The target was a DUF3990 domain-containing protein from Bacteroidales; the sequence used may be a single domain of it. The binder was a 93-residue minibinder.

Target sequence: MKLYHGSNIIIEQIDLSKCKPYKDFGQGFYLTEIKEQVEQMARRTSAIYGGEAVVTEFEFDETALKTLSVKTFEDPNEEWALFVMANRSRKNMQPTHSFDIVIGPVADDTIATLFRNFDDGIIDLQMLVNGLKYKKVSSQYFFHSAKAIKYLHRI

Starting binder sequence: SYEEELALLFGNDKELYKLFQKVLRLGKRSKNPKVKKAFKRFIRDLSYEYVDPGPSPGWSYVPDLKSIVLTPNARKKVRKKLRSFIRYLKKNQ

Predicted starting complex, target first:
Amino acid sequence: MKLYHGSNIIIEQIDLSKCKPYKDFGQGFYLTEIKEQVEQMARRTSAIYGGEAVVTEFEFDETALKTLSVKTFEDPNEEWALFVMANRSRKNMQPTHSFDIVIGPVADDTIATLFRNFDDGIIDLQMLVNGLKYKKVSSQYFFHSAKAIKYLHRI
Amino acid sequence: SYEEELALLFGNDKELYKLFQKVLRLGKRSKNPKVKKAFKRFIRDLSYEYVDPGPSPGWSYVPDLKSIVLTPNARKKVRKKLRSFIRYLKKNQ
């Protein structure tokens, strides 16, 4: 299947050592099947840091899903929210999981606002989870390990 | 930490670095609990906006914060936020 990444740089080879920690599913490489989402993120990145908006395309060998350790979240539910918060916490100096690949909802700007309000104490966990209940969001594909990266081929 | 990331990002801009250091000084010296909470929230939110902007998957790599020069529009917005928060901190010492 085809997956996309958007940024202000051309990605010739994936380098996991350059990946930012404390993201939704932790440190690793994030892709989506929805090109328009990464086009928006590429424009956002270039608007802050300069350069040009770049979309990089990958072919994903889906046999990885049968071979590697994979976690899948179907919906932005309580389990997903707790997982995201654990991975985003700068109090967790070590990786919070050892999955090779994680597939699950993207936290859009509306969901990001719910997380911020929870972190600020404006809403509690039940209010956060209730706010997620009717959200329809696209999935992101997270590649955590060097083994997982071997199933991605730049096109 | 958020502070370290922001210091690296702003380190390439003499005016923003000076403003940011003033925010740190005024925020850290405050003994007012409401100001302390506002300071921590300001630093976190500023980092989310300019170091870790928004949702993946458009932002997997750590930016080279030491080499980045913010665009003119981003710089203008950061300067305004820093100046506004400095006014808040001065009024609520």

The site on the target combined a helical stretch from Q37 to Y49, strand residues H5, G6, F29 and Y30, a lysine-rich segment from K18 to K23, and a helical patch from D109 to D120 that carried both acidic residues and R116. The binder met it mainly through its third helix (helix 3) and the long loop that followed. Each verdict below is a structure prediction model's reading of the modelled interface; nothing was measured at the bench.

Substitutions were tried in turn, each on the current lead, which at first was the starting design.

## Design 1: position 50

The substitution was Y to M at position 50, near the end of helix 3. Y50 packed against the target's I48, and its backbone hydrogen-bonded to Y49. Against the target, the design was predicted to bring essentially no change from the current lead, which stayed in place. M50 kept the backbone bond but lost steady packing on I48. That packing probably contributed little by itself.

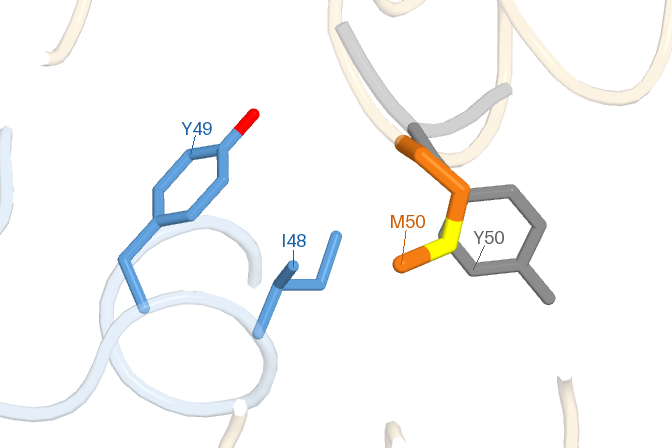
Y to M at position 50, with the old side chain in gray, the new one in orange and target residues I48 and Y49 in blue. Throughout, dashed lines are the polar contacts of just the one model drawn; some don't hold up in repeat predictions, and the text doesn't count them.

## Design 2: positions 5 and 55

Two substitutions were made: E to L at position 5 in helix 1, and P to Q at position 55 in the loop. E5 formed salt bridges with the target's K20 and R90, while P55 only grazed M41, R44 and the segment from A107 to D109. With both in place, the complex was predicted to form about as readily as before, so neither was kept. L5 made no steady contact, and Q55 still only brushed the target. Elsewhere, the binder's D45 gained a salt bridge with R116 and W59 packed on K20, which may have offset the lost charge pairing.

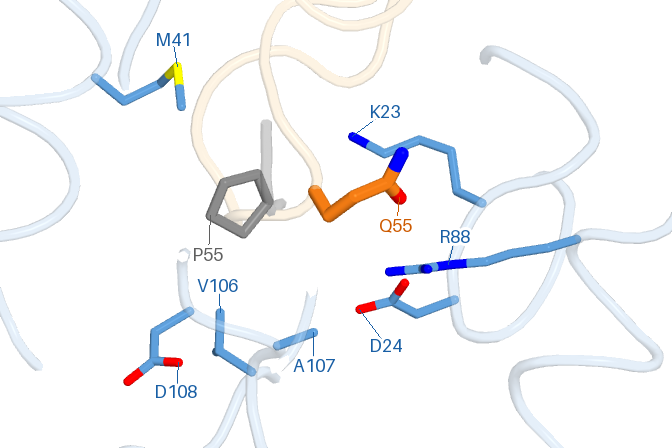
P to Q at position 55, near target residues K23, M41, V106 and A107.

## Design 3: position 62

The substitution was V to K at position 62, in the loop facing the target's lysine-rich segment. V62 packed on K20 alone. The call here was for predicted binding to be up, and K62 was carried into the new lead. K62 packed along K18, C19, K20 and P21, and its backbone paired with that of K18. Like charges would not be expected to attract, so the likelier benefit was the lysine's longer, flexible chain covering more of the segment.

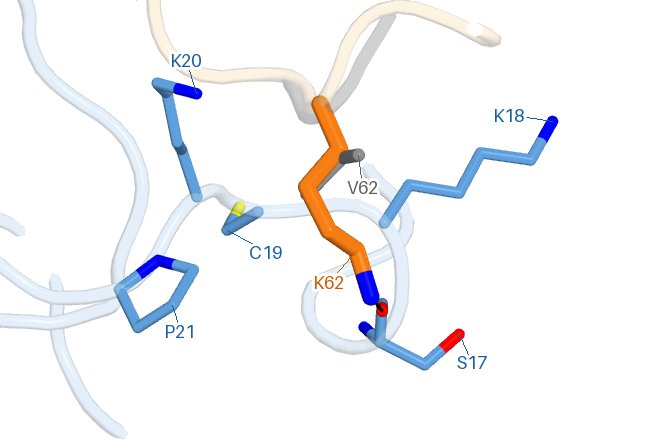
V to K at position 62, beside target residues K18, C19, K20 and P21.

## Design 4: positions 41 and 60

This design combined R to E at position 41 in helix 3 with S to Y at position 60 in the loop. R41 formed a salt bridge with the target's D120. S60 hydrogen-bonded to H5 and to the backbone of Y30, packed on F29, and paired backbone to backbone with K20. Against the target, the design was predicted to be a large regression from the current lead, which was retained. E41 placed a negative charge near D120, and Y60 kept only the backbone pairing with K20. Charge repulsion and the loss of the small serine's contacts may both have contributed; the pair does not separate them.

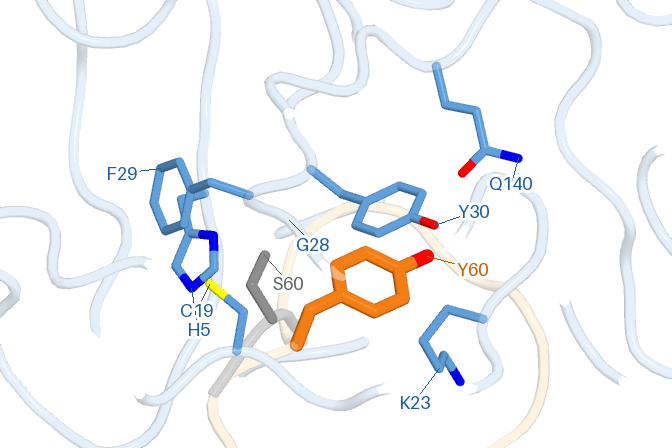
S to Y at position 60, near target residues H5, K23, F29 and Y30.

## Design 5: positions 58 and 62

The substitutions were G to Y at position 58 and K to D at position 62, both in the loop. G58 paired backbone to backbone with the target's G6, and K62 held the contacts gained in design 3. Upon this double change, the complex was predicted to form far less readily, and the lead stood. The model did not settle on a placement for either new residue, so no contacts explain the result. One possibility is that a bulky tyrosine did not fit where glycine had sat close to the target strand.

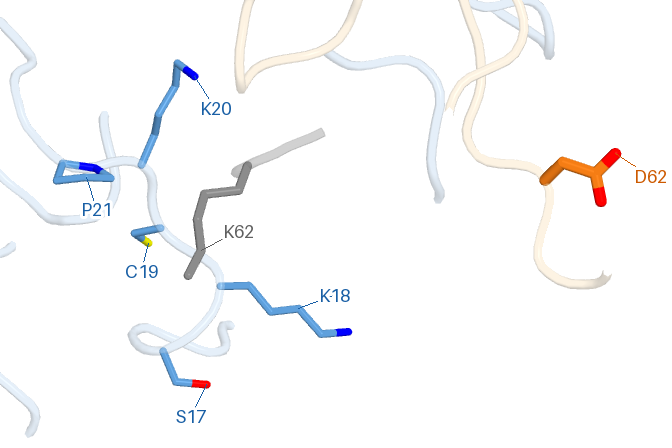
K to D at position 62, overlaid on the earlier pose beside target residues K18, C19, K20 and P21.

## Design 6: positions 1 and 71

Here S became T at position 1 and T became A at position 71. S1 had no steady contact with the target. T71, in the loop before helix 4, hydrogen-bonded to the backbone of A47, packed on A47 and I48, and paired with the backbone of I48. Predicted binding was called down, and the lead did not change. A71 kept only the backbone pairing, although W59 gained packing on K20. Since position 1 touched nothing before or after, the lost threonine side chain is the likelier cause.

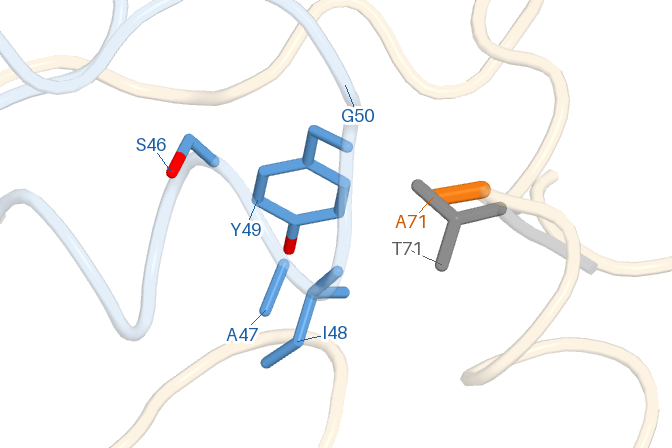
T to A at position 71, with target residues A47, I48 and Y49.

## Design 7: positions 50 and 53

Y to Q at position 50 was joined by P to S at position 53, where the loop begins. Y50 packed on the target's I48 and bonded through its backbone to Y49; P53 merely skimmed K23 and R44. Against the target, the design was predicted to be a large step back from the current lead, and neither substitution was kept. No reliable placement emerged for Q50 or S53. Both changes put polar groups near I48, which may suit that greasy residue poorly, but their effects cannot be told apart.

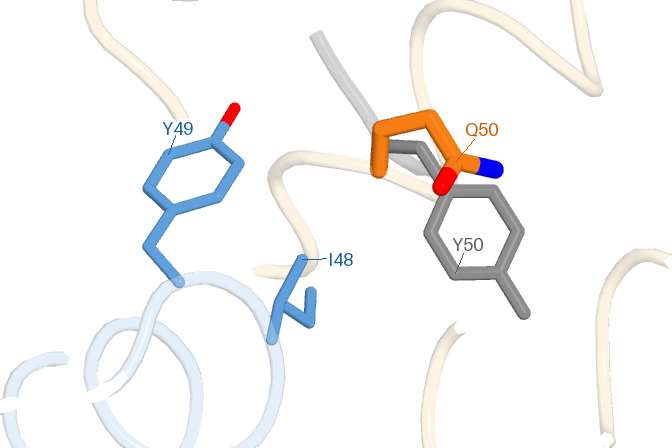
Y to Q at position 50, overlaid on the earlier pose beside target residues I48 and Y49.

## Design 8: position 60

S to W at position 60 was tried alone. S60 still had its hydrogen bonds to H5 and the Y30 backbone, its packing on F29 and its backbone pairing with K20. With tryptophan there, the complex was predicted to form less readily, so S60 remained. W60 packed on K23 and Y30 and kept the K20 pairing, but the bonds to H5 and Y30 were gone, as was Y61's packing on D15. The new aromatic contacts apparently did not repay the lost hydrogen bonds.

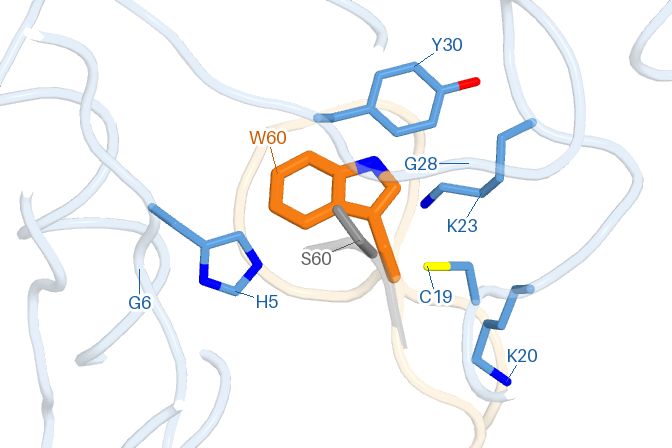
S to W at position 60, near target residues H5, K20, K23 and Y30.

## Design 9: positions 45 and 60

The substitutions were D to S at position 45 in helix 3 and S to L at position 60. D45 lay near the target's R116 with only slight contact, and S60 had the same bonds as before. The call was for predicted binding to be far down, leaving the lead untouched. S45 had no steady contact. L60 packed on Y30 and kept the K20 pairing but, being nonpolar, could not replace the serine side chain's hydrogen bonds. A74 also lost its packing on I48. How much each substitution cost is unclear.

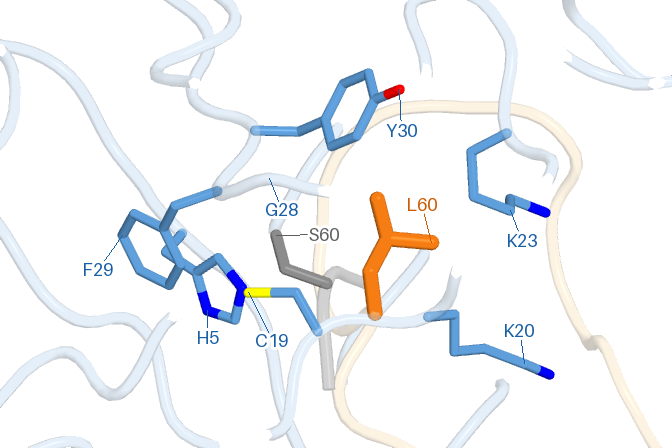
S to L at position 60, near target residues H5, K20, F29 and Y30.

## Design 10: positions 44 and 70

R to P at position 44 in helix 3 was paired with L to N at position 70 in the loop. R44 formed a salt bridge with the target's D120 and packed on R116, while L70 packed on I48 and Y49. Against the target, the design was predicted to be a severe regression from the current lead, which held. Neither new residue received a dependable pose. Proline commonly disrupts helices, which may have mattered at position 44, but the asparagine cannot be excluded as a cause.

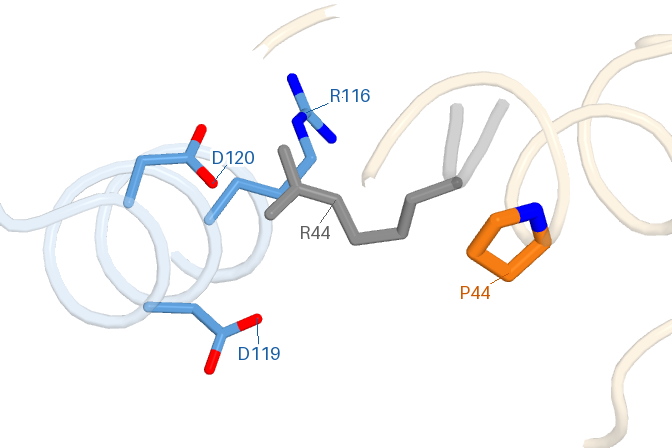
R to P at position 44, overlaid on the earlier pose near target residues R116, D119 and D120.

## Design 11: positions 49 and 53

This design carried E to D at position 49 in helix 3 and P to V at position 53. E49 lightly touched the target's R44 and I48, and P53 lightly touched K23 and R44. With both substitutions, the complex was predicted to form more readily, and both entered the new lead. D49 behaved much like E49, whereas V53 packed on R44, I48 and Y49. The binder's Y48 also gained a hydrogen bond to D109 and packing on A112. Valine's nonpolar surface probably helped, though it was not tested alone.

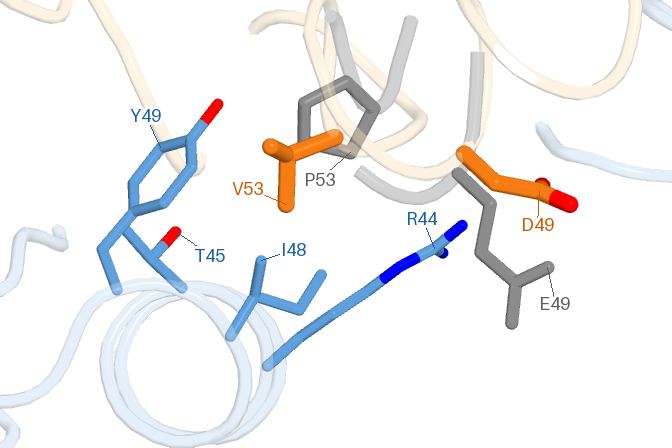
P to V at position 53 and E to D at position 49, near target residues R44, I48 and Y49.

## Design 12: positions 54 and 62

G to A at position 54 was combined with K to Y at position 62. G54 lay close to the target's K23, R44 and D109 without firm contact. K62 packed from K18 to P21, hydrogen-bonded to the backbone of S17, and paired with the backbone of K18. Predicted binding was called down, so the lead kept both original residues. Y62 retained the K18 pairing and packed on K20 and P21, but lost S17, K18 and C19 as side-chain partners. Tyrosine probably covered the segment less completely than lysine, with A54 a possible contributor.

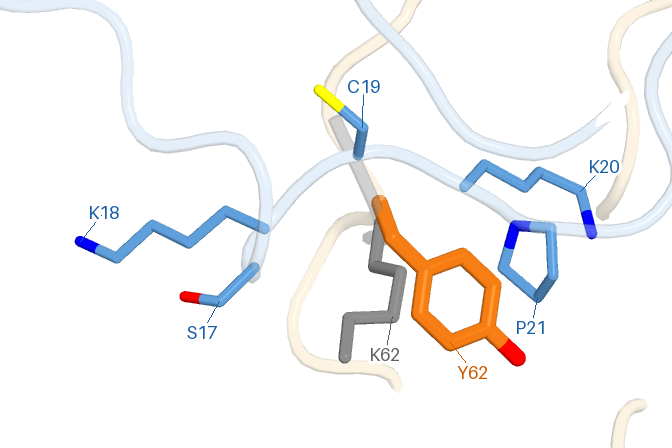
K to Y at position 62, beside target residues S17, K18, C19, K20 and P21.

## Design 13: positions 9 and 51

The substitutions were L to M at position 9 in helix 1 and V to A at position 51 in helix 3. L9 just reached the target's Y49, and the backbone of V51 hydrogen-bonded to the same residue. Against the target, the design was predicted to fall far behind the current lead, which was kept. M9 lost its contact and A51 its hydrogen bond. D49 gained a salt bridge with R44, but R41 lost its bond to N117 and Y48 its bond to D109. The contacts show a wider loosening without identifying which substitution began it.

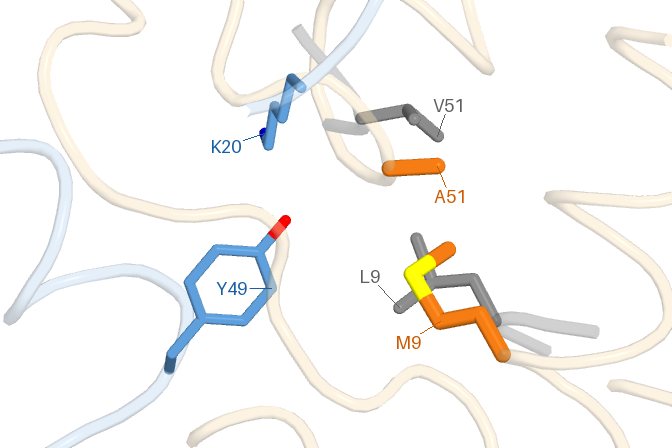
V to A at position 51 and L to M at position 9, near target residues K20 and Y49.

## Design 14: positions 53 and 62

V to A at position 53 accompanied K to V at position 62. V53 packed on the target's R44, I48 and Y49, and K62 covered the segment from K18 to P21. Upon these changes, the complex was predicted to form less readily, and neither was carried forward. A53 had only a backbone hydrogen bond to R44, and V62 packed on K20 and Y49. Both side chains were shorter than those they replaced, which probably reduced packing at both places.

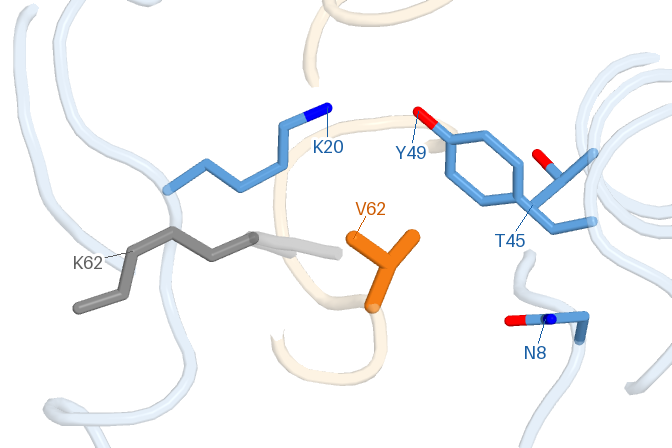
K to V at position 62, with the old binder overlaid on the new pose near target residues K20, T45 and Y49.

## Design 15: positions 41 and 61

R to D at position 41 was made together with Y to D at position 61. R41 formed a salt bridge with the target's D120 and a hydrogen bond to N117, despite lying near R116. Y61 packed on I9, D15, K18, C19 and F29 and hydrogen-bonded to the backbones of Q13 and D15. Predicted binding was called sharply down, and the lead stayed as it was. D41 sat near the like-charged D120, and D61 was left with a hydrogen bond to H5. Losing the large aromatic ring and reversing the charge were both plausible causes.

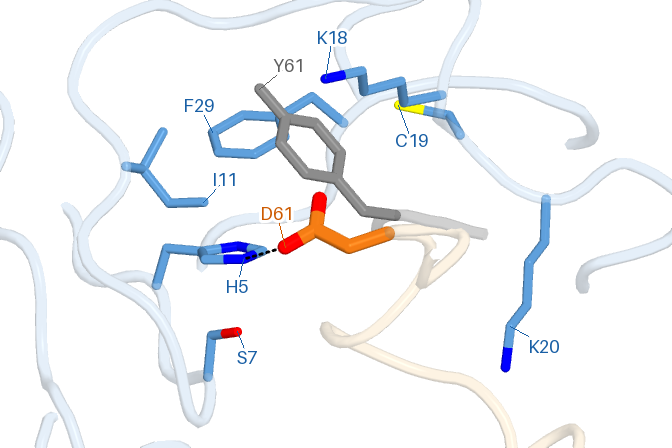
Y to D at position 61, near target residues H5, I11, K18, C19 and F29.

## Design 16: positions 68 and 71

The substitutions were I to V at position 68 and T to S at position 71, both in the loop. I68 packed on the target's Y49; T71 packed on A47 and I48 and bonded to the backbones of both. Against the target, the design was predicted to be a regression from the current lead, which again stood. V68 still packed on Y49. S71 kept its hydrogen bonds but lost the packing, consistent with its missing methyl group. V51's backbone bond to Y49 also disappeared.

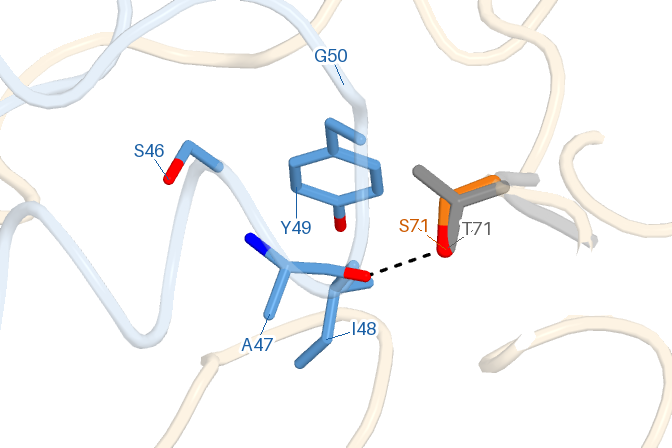
T to S at position 71, with target residues A47, I48 and Y49.

## Design 17: positions 57 and 59

P to I at position 57 was combined with W to G at position 59, both in the loop. P57 packed on the target's T32, V106 and Q140, and W59 packed on K20, T45 and Y49. With both substitutions, the complex was predicted to form more readily, and both were adopted. I57 packed on Q37, M41, V106 and Q140, while G59 paired backbone to backbone with G6. S56 also gained a hydrogen bond to R88. Isoleucine's nonpolar side chain probably suited M41 and V106, but the two effects were not separated.

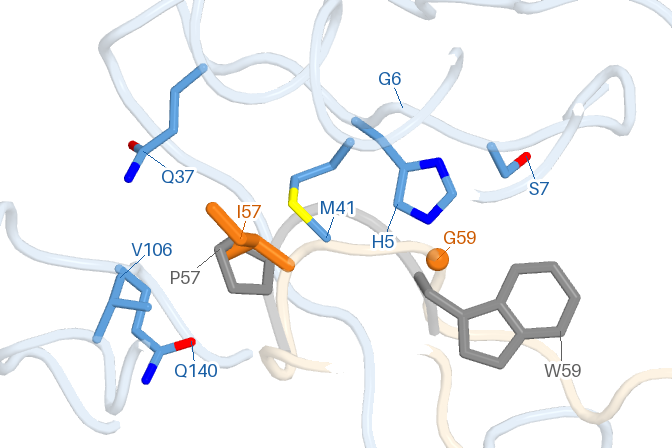
P to I at position 57 and W to G at position 59, near target residues G6, Q37, M41, V106 and Q140.

## The final lead

Design 17 was the best overall, predicted to be far better than the starting design. It carried K62, D49, V53, I57 and G59.

Final binder sequence: SYEEELALLFGNDKELYKLFQKVLRLGKRSKNPKVKKAFKRFIRDLSYDYVDVGPSIGGSYKPDLKSIVLTPNARKKVRKKLRSFIRYLKKNQ

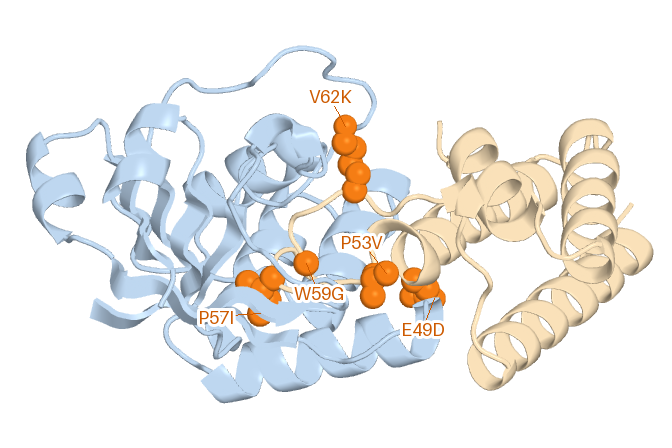
The whole final complex, with the target in pale blue, the binder in pale orange and side chains changed from the start as orange spheres.

## What this target wants from a binder

The predictions favored a loop that follows the target closely. Position 60 called for a small, polar serine: tryptophan alone was predicted to weaken binding, and tyrosine and leucine also fared badly in combinations. Position 62 favored lysine, which did better than valine in a direct test; aspartate, tyrosine and valine later lost ground alongside other changes. Position 61 appeared to need a large aromatic residue for the pocket around I9, C19 and F29, though its only replacement was tested with a change at position 41.

Around I48 and Y49, nonpolar packing looked useful. Valine at position 53 and threonine at position 71 were the favored choices, with the evidence for valine coming only from paired changes. Isoleucine at position 57 and glycine at position 59 were favored as a pair.

On helix 3, arginines at positions 41 and 44 matched the acidic D120. The predictions advise against negative charge at position 41 and proline at position 44, although both were tested only in company. Bulk at position 58, beside G6, also looks risky, with the same reservation.